The target is DNA-directed RNA polymerase subunit Rpo11 from Thermococcus kodakarensis.

Target sequence: MRIEVIRREENLLEFYLEGEDHTFANLLTETLHENEHVTFAGYTIEHPITMARKPRFKVVTDGKITPEKALEEAAQKIFDRAREVLEAWKAAIE

Starting antibody Fv, with heavy (HC) and light (LC) chains each numbered sequentially: VH: QVQLVQSGAEVKKPGASVKVSCKASGYTFTYYNIEWVRQAPRQGLEWMGEIAADTDYQRLNQKFKDRVTMTRDTSTSTVYMELSSLRSEDTAVYYCARDQLLELFLYWGQGTLVTVSS VL: DIVMTQTPLSLSVTPGQPASISCRSSQSLDDGNGFNEFYWYLHKPGQPPQLLIYEISNRASGVPDRFSGSGSGTDFTLKISRVEAEDVGVYYCMQEYDGQYTFGGGTKVEIK

Backbone model:
């Protein structure tokens, strides 16, 4: 997984997330939308054949947090949810 | 207020190079990318490339990849676009522009006429 | 390479009447979630181009509400509900795709 920054403004971050597809890109976008300070989040896969694993994201914030911080918080939420699944599985097999 | 002020008109011969400058003011120069767009007489707009002010990031229109060089000088808040191996088809008005959030090419320079003639 | 085809090439409009400009892209935009790479610009003589519409349907700051954009897939439309003398110029669509910005060929709008 690799990030390539395209545009960076005070309240905008635009980047490629290389190594992921619609599955993770949609999850990341929906998780970003849960942040009250995110005013826009979306992604596209520009070239479905050659760039199927290189979604491009835009994240806009309202100025109360940076887009970078919003991305960090969304990533942390996703991590925490994955941990919850692991713990539920462990409980089910014990 | 955001301003982009470009260098003056130029007349060049075929095979030469031209370097157009774009001096930015009214904002934090390192926070935004600069776009270059041209328009030949009686023709449409044509994107040439994009340069970041604070990193090595650039994108070029593949049409110009071998002939366009973009550079920046953060100490003067100035971006440069150099087009080499000029042809008569390169006669155009050249614009620099800056994005803002989702509004692409929101602020424009005044344009620089480059005339290529023998 | 993407081809952006605008129709009509020119348009002569009586003041106060509506106008509609179409743009067809050779490449669809619909391969994503909430992401719109389509724009409209107006180039008046003696001035730099100005942004009218960003992300298909959003008016740029200071653009009158008589301008509206719509569309999806490969087909996009700019509408002017009541053309005024100040709307004269050449209108361009623009799409970002595969790291490239591509403008349409332009539609010239004149007053009758």
């Amino acid at each position: 997984m690799r990030i390539e920054v395209i545009r960076r403004e005070e309240n905008l971050l635009e980047f490629y997330l290389e190594g992921e597809d619609h599955t993770f890109a949609n999850l990341l976008t929906e998780t970003l939308h849960e942040n009250e300070h995110v005013t826009f989040a979306g992604y596209t896969i520009e070239h479905p054949i050659t760039m199927a694993r290189k979604p491009r994201f835009k994240v806009v914030t309202d100025g109360k947090i940076t887009p970078e911080k919003a991305l960090e918080e969304a990533a942390q939420k996703i991590f925490d949810r994955a941990r919850e699944v692991l713990e539920a599985w462990k409980a089910a097999i014990e | 207020q955001v301003q982009l002020v470009q260098s003056g008109a130029e007349v060049k011969k075929p095979g030469a190079s031209v370097k157009v400058s774009c001096k930015a003011s009214g904002y934090t120069f390192t926070y935004y990318n600069i776009e270059w767009v041209r328009q030949a007489p009686r023709q449409g707009l044509e994107w040439m490339g994009e340069i970041a002010a604070d990193t090595d990031y650039q994108r070029l229109n593949q049409k110009f990849k071998d002939r366009v060089t973009m550079t920046r000088d953060t100490s003067t808040s100035t971006v440069y676009m150099e087009l080499s191996s000029l042809r008569s088809e390169d006669t155009a008005v050249y614009y620099c522009a800056r994005d803002q959030l989702l509004e692409l090419f929101l602020y424009w320079g005044q344009g620089t006429l480059v005339t290529v003639s023998s | 390479d993407i081809v952006m085809t605008q129709t009509p090439l020119s348009l002569s409009v009586t003041p106060g009447q509506p106008a509609s400009i179409s743009c067809r892209s050779s490449q669809s935009l619909d391969d994503g979630n909430g992401f719109n790479e389509f724009y409209w610009y107006l180039h008046k003589p003696g001035q730099p181009p100005q942004l009218l519409i960003y992300e298909i349907s959003n008016r740029a700051s200071g653009v009158p509400d008589r301008f509206s954009g719509s569309g999806s897939g490969t087909d996009f439309t700019l509408k002017i509900s009541r053309v005024e003398a100040e709307d004269v110029g050449v209108y361009y669509c623009m799409q970002e795709y595969d790291g490239q910005y591509t403008f349409g060929g332009g539609t010239k709008v004149e007053i009758k």

All structures and effects of sequence changes are computed predictions, not measurements.

## Mutant 1

The HC L104D mutant's predicted grip on the target is about as tight as the starting design's. In CDR-H3, leucine only grazes target R7, whereas aspartate forms a salt bridge with it, as HC E35 and E50 now do too. Hydrogen bonds lost by HC L101 and LC D31 may offset these gains. The starting design remains the incumbent, the best so far and the basis for the next mutant.

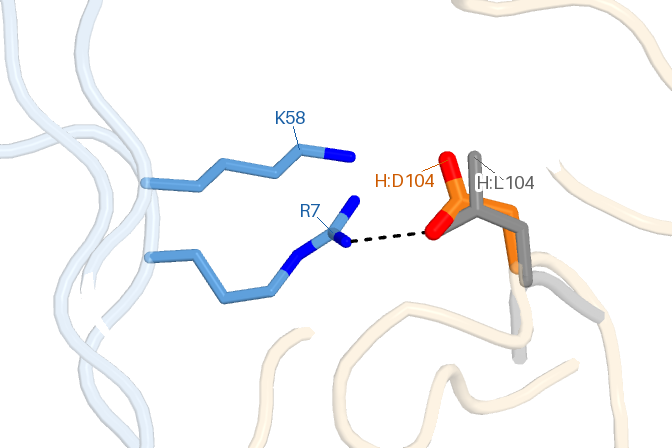
HC L104D is shown near target R7 and K58, with the old side chain gray, the new one orange and target residues blue. Each close-up shows one of several predicted models, with close polar atoms joined by dashes; the discussion ignores those that don't recur across predictions.

## Mutant 2

For HC R59F, the result is a large loss of predicted binding relative to the incumbent. The CDR-H2 arginine only brushes target I6, and the mutant cannot be placed reliably on the target, so the contacts leave the loss unexplained.

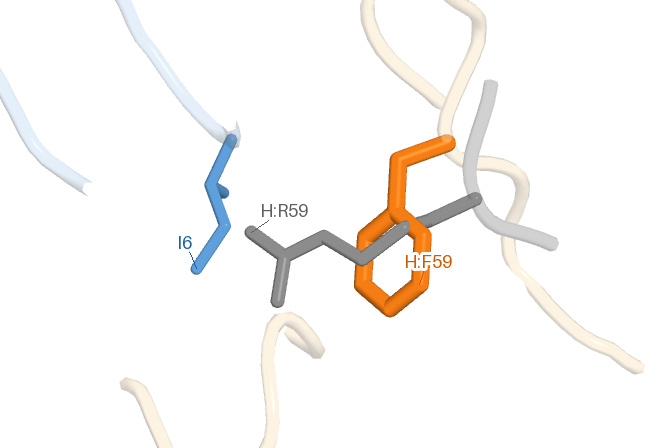
HC R59F is shown beside target I6.

## Mutant 3

The HC L101G mutant is modelled to engage the target about as strongly as the incumbent and is not kept. Glycine gives up leucine's packing against target N11, L12 and V60 but retains backbone hydrogen bonds to R7 and E9, suggesting that this CDR-H3 leucine's side chain adds little.

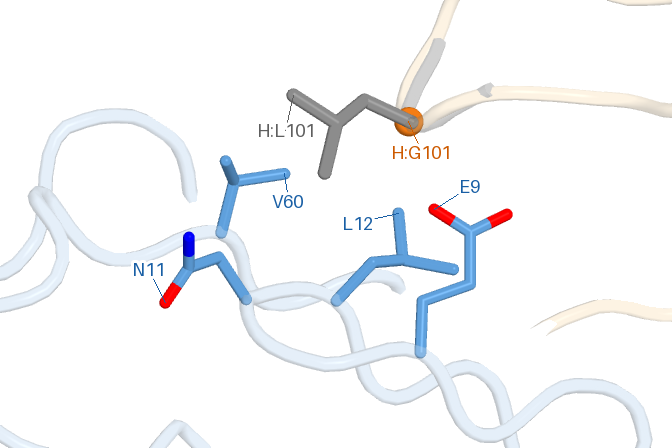
HC L101G is shown with target E9, N11, L12 and V60.

## Mutant 4

Together, HC D99N, HC L101G and LC D31E are predicted to make the binder stick far less tightly. In the incumbent, HC D99 forms a salt bridge with target R7, while LC D31 in CDR-L1 hydrogen-bonds to target H22, T44 and I45. Neutralizing the former or lengthening the latter could be costly, but no reliable complex emerges, and neither replacement is tested alone.

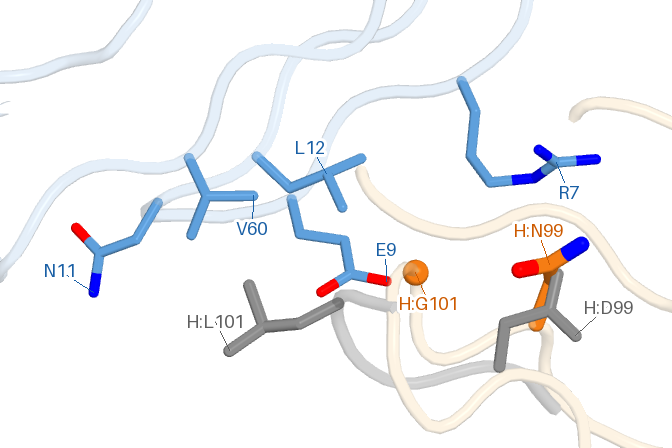
HC L101G and D99N are shown with target R7, E9, N11, L12 and V60.

## Mutant 5

HC L101D, HC L104Q and LC Y97W are expected to leave the binder better able to bind the target. HC D101 keeps the contact with target V60 and the backbone hydrogen bond to E9, despite approaching that residue's like charge. HC Q104 gains a hydrogen bond to target R7. In CDR-L3, LC W97 still rests against target E46 but loses the tyrosine's hydrogen bond and its packing against target H47.

A more polar CDR-H3 may suit this charged stretch of the target, although no single replacement can be credited. This mutant becomes the incumbent.

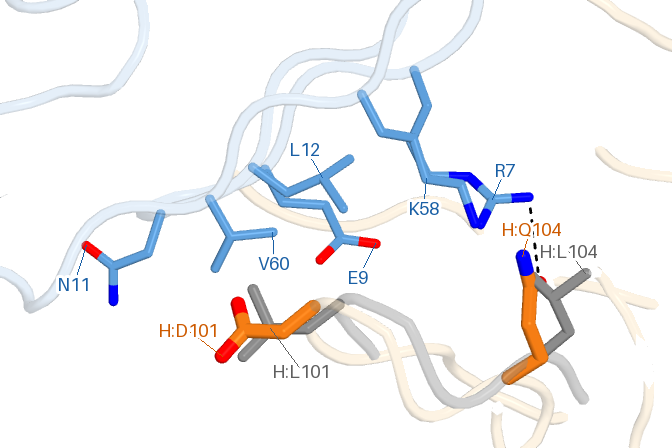
HC L101D and L104Q are shown with target R7, E9, N11, L12, K58 and V60.

## Mutant 6

With LC G32N, W97R and G99Y, the predicted hold is neither clearly firmer nor looser than the incumbent's, and the mutant is set aside. LC Y99 adds packing against target I6 and R56 and a backbone hydrogen bond to E46. However, LC R97 largely loses the packing against target E46, LC N32 finds no lasting partner, and LC E96 loses its salt bridge to target R56. These changes may cancel.

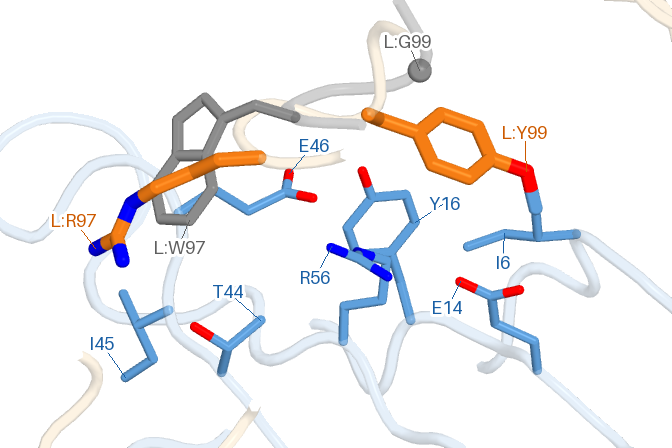
LC G99Y and W97R are shown with target residues including I6, I45, E46 and R56.

## Mutant 7

With HC Q104D and LC W97Y, the computed grip is tighter than before. HC D104 turns a hydrogen bond with target R7 into a salt bridge, and the restored LC tyrosine again hydrogen-bonds to the backbone of target E46. Either could contribute, although HC D104 brings no clear gain in the starting background. The new incumbent differs from the start by HC L101D and L104D.

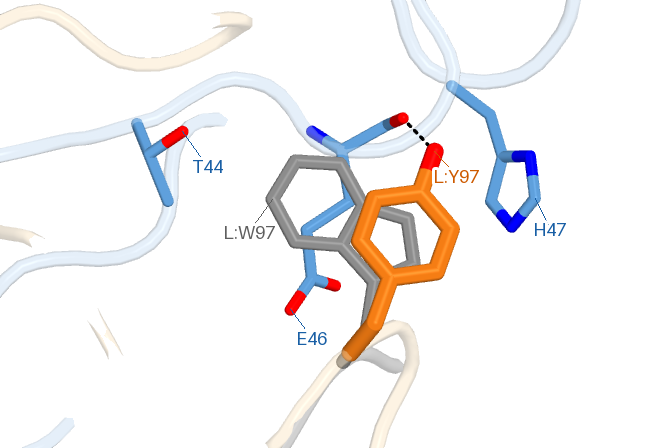
LC W97Y is shown with target T44, E46 and H47.

## Mutant 8

For LC G34W, the result is a slight gain in predicted binding. The CDR-L1 glycine only skims target F40, G42 and Y43. Tryptophan spans the target's helix residues T29, E30 and H33 and strand residues G42 and Y43, hydrogen-bonds to N26 and pairs backbone to backbone with Y43. Its broad ring plausibly covers surface that glycine cannot reach. The replacement is carried forward.

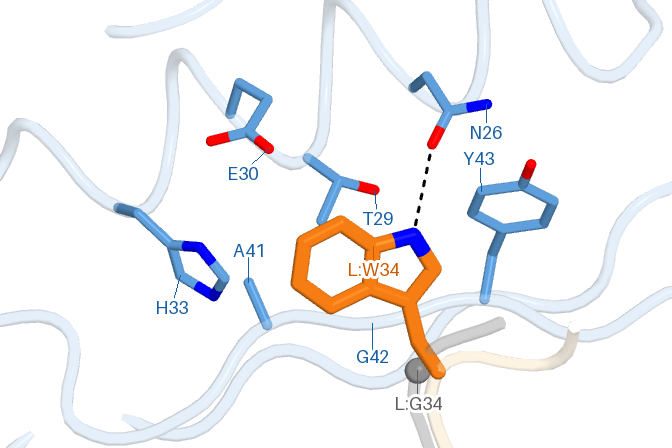
LC G34W is shown with target N26, T29, E30, H33, A41, G42 and Y43.

## Mutant 9

The mutant with HC A52N and LC W34G is modelled to engage the target about as strongly as the incumbent, which stays. Neither residue at HC position 52 makes a lasting contact, and glycine surrenders the tryptophan's helix contacts. New contacts from LC D30 to target I45 and E46, and from LC N33 to target Y43, may compensate.

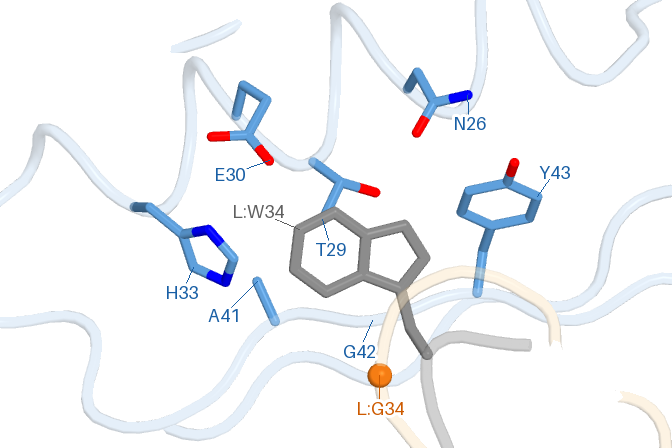
LC W34G is shown with target residues including N26, E30, H33 and Y43.

## Mutant 10

HC D99V, LC W34G and LC Y97W are predicted to make the binder stick less tightly. HC V99 still lies against target R7 but cannot form a salt bridge. LC G34 loses the helix contacts, and LC W97 keeps its contacts with target E46 but not H47. The loss may reflect several interactions weakening at once.

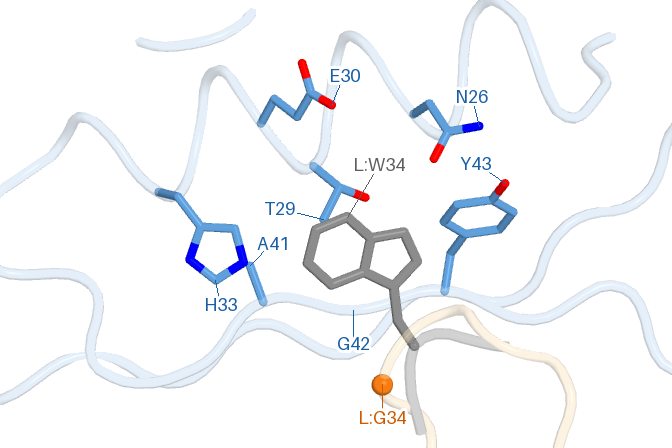
LC W34G is shown near target residues including T29, H33, G42 and Y43.

## Mutant 11

HC D101G is expected to leave the binder less able to bind the target. The backbone hydrogen bond to target E9 survives, but packing against V60 disappears, and HC Y32 no longer packs against target E10. Because glycine also loses the target V60 contact without clear cost in mutant 3, the effect probably depends on the surrounding sequence.

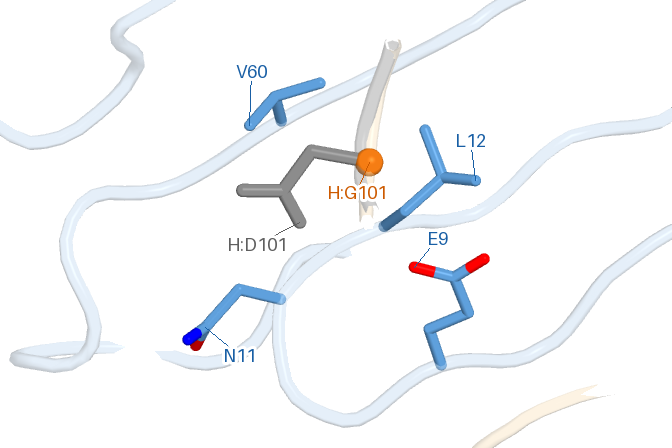
HC D101G is shown with target E9, N11, L12 and V60.

## Mutant 12

With HC Y32N and A52N, the predicted hold is looser than the incumbent's. The CDR-H1 tyrosine packs against target E9 and E10 and hydrogen-bonds to E10, whereas the shorter asparagine scarcely reaches E9. HC N52 gains a hydrogen bond to the backbone of target R8, and the binder shifts position. Losing the aromatic ring is a plausible cause, though it is not isolated.

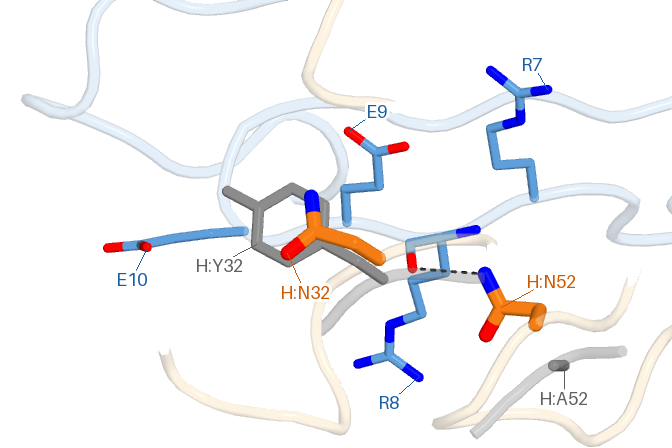
HC Y32N and A52N are shown with target R7, R8, E9 and E10.

## Mutant 13

With HC A52N and D101G, the computed grip is probably looser than before. HC N52 again bonds to the backbone of target R8, while HC G101 keeps its bond to target E9 and loses contact with V60. The added hydrogen bond appears insufficient to offset removing the aspartate.

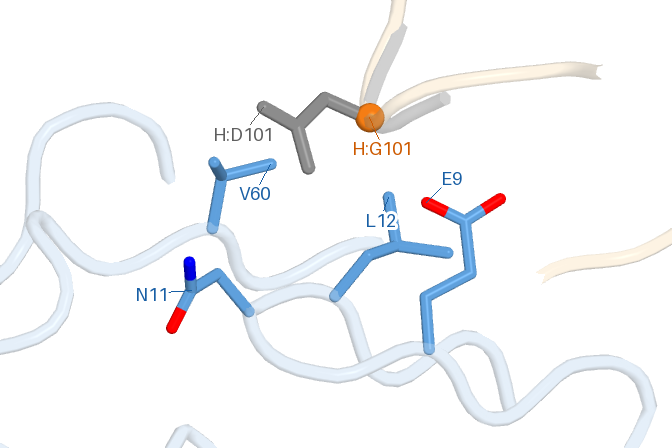
HC D101G is shown beside target E9, N11, L12 and V60.

## Mutant 14

For HC D99P and D101G, predicted binding is roughly at parity with the incumbent, which is retained. Proline packs against target R7 without the salt bridge, and glycine again loses target V60. Since HC D101G alone is unfavorable, proline may compensate, perhaps by constraining the loop or through new contacts from HC N33 to target I6 and R7.

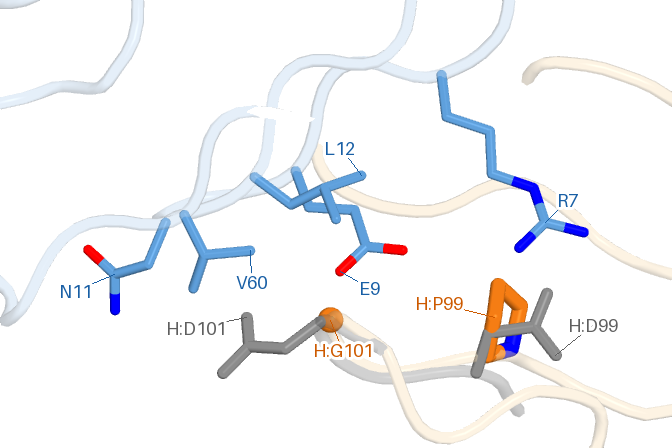
HC D101G and D99P are shown with target R7, E9, N11, L12 and V60.

## Mutant 15

The mutant with HC D99S, HC D104P and LC W34G is modelled to engage the target less strongly than the incumbent. Target R7 loses its salt bridges to the replaced aspartates and to HC E35 and E50, while LC G34 retains none of the tryptophan's contacts. Dismantling the acidic cluster likely contributes, although the replacements are not separated.

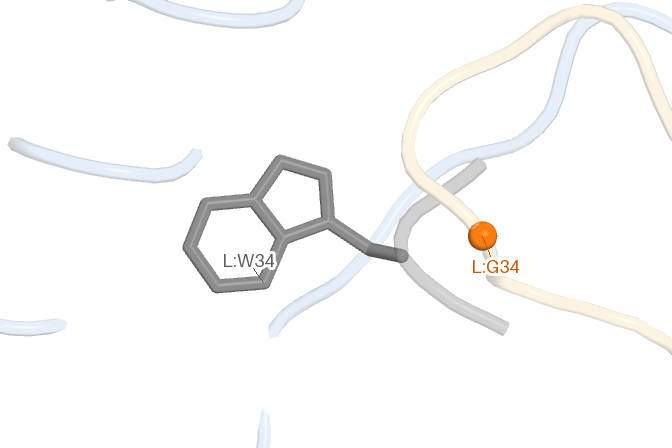
LC W34G is shown with the old binder laid onto the new pose and no target residue close enough to draw.

## Overall best and design guidance

The best design is mutant 8, carrying HC L101D, HC L104D and LC G34W. Its predicted binding is far better than the starting design's, and its interface is modelled with moderate confidence.

Final sequence: VH: QVQLVQSGAEVKKPGASVKVSCKASGYTFTYYNIEWVRQAPRQGLEWMGEIAADTDYQRLNQKFKDRVTMTRDTSTSTVYMELSSLRSEDTAVYYCARDQDLEDFLYWGQGTLVTVSS VL: DIVMTQTPLSLSVTPGQPASISCRSSQSLDDGNWFNEFYWYLHKPGQPPQLLIYEISNRASGVPDRFSGSGSGTDFTLKISRVEAEDVGVYYCMQEYDGQYTFGGGTKVEIK

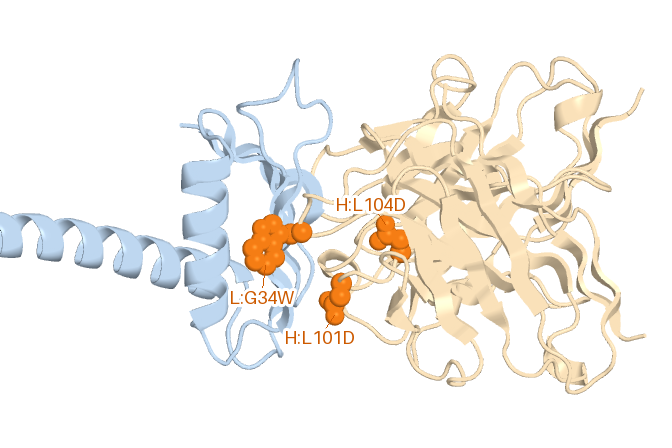
The final complex is shown with the target pale blue, the binder pale orange and side chains that differ from the start as orange spheres.

The predictions favor acidic side chains around target R7, supplied by HC E35, E50, D99 and D104, and against target R56 and K58, supplied by LC E37 with help from LC E96 at the arginine. Aromatic and hydrophobic residues provide much of the packing: HC Y32 on target E9 and E10, HC L102 and LC F35 on the strands around target F40, and LC Y97 on target E46 and H47. Tryptophan at LC position 34 adds a slight, dispensable benefit, and aspartate is preferred to glycine at HC position 101 in the final background.

The predictions disfavor HC R59F and the combination that shortens HC Y32. They also disfavor most combinations that remove charge near target R7, with the HC D99P and D101G pair as the tolerated exception.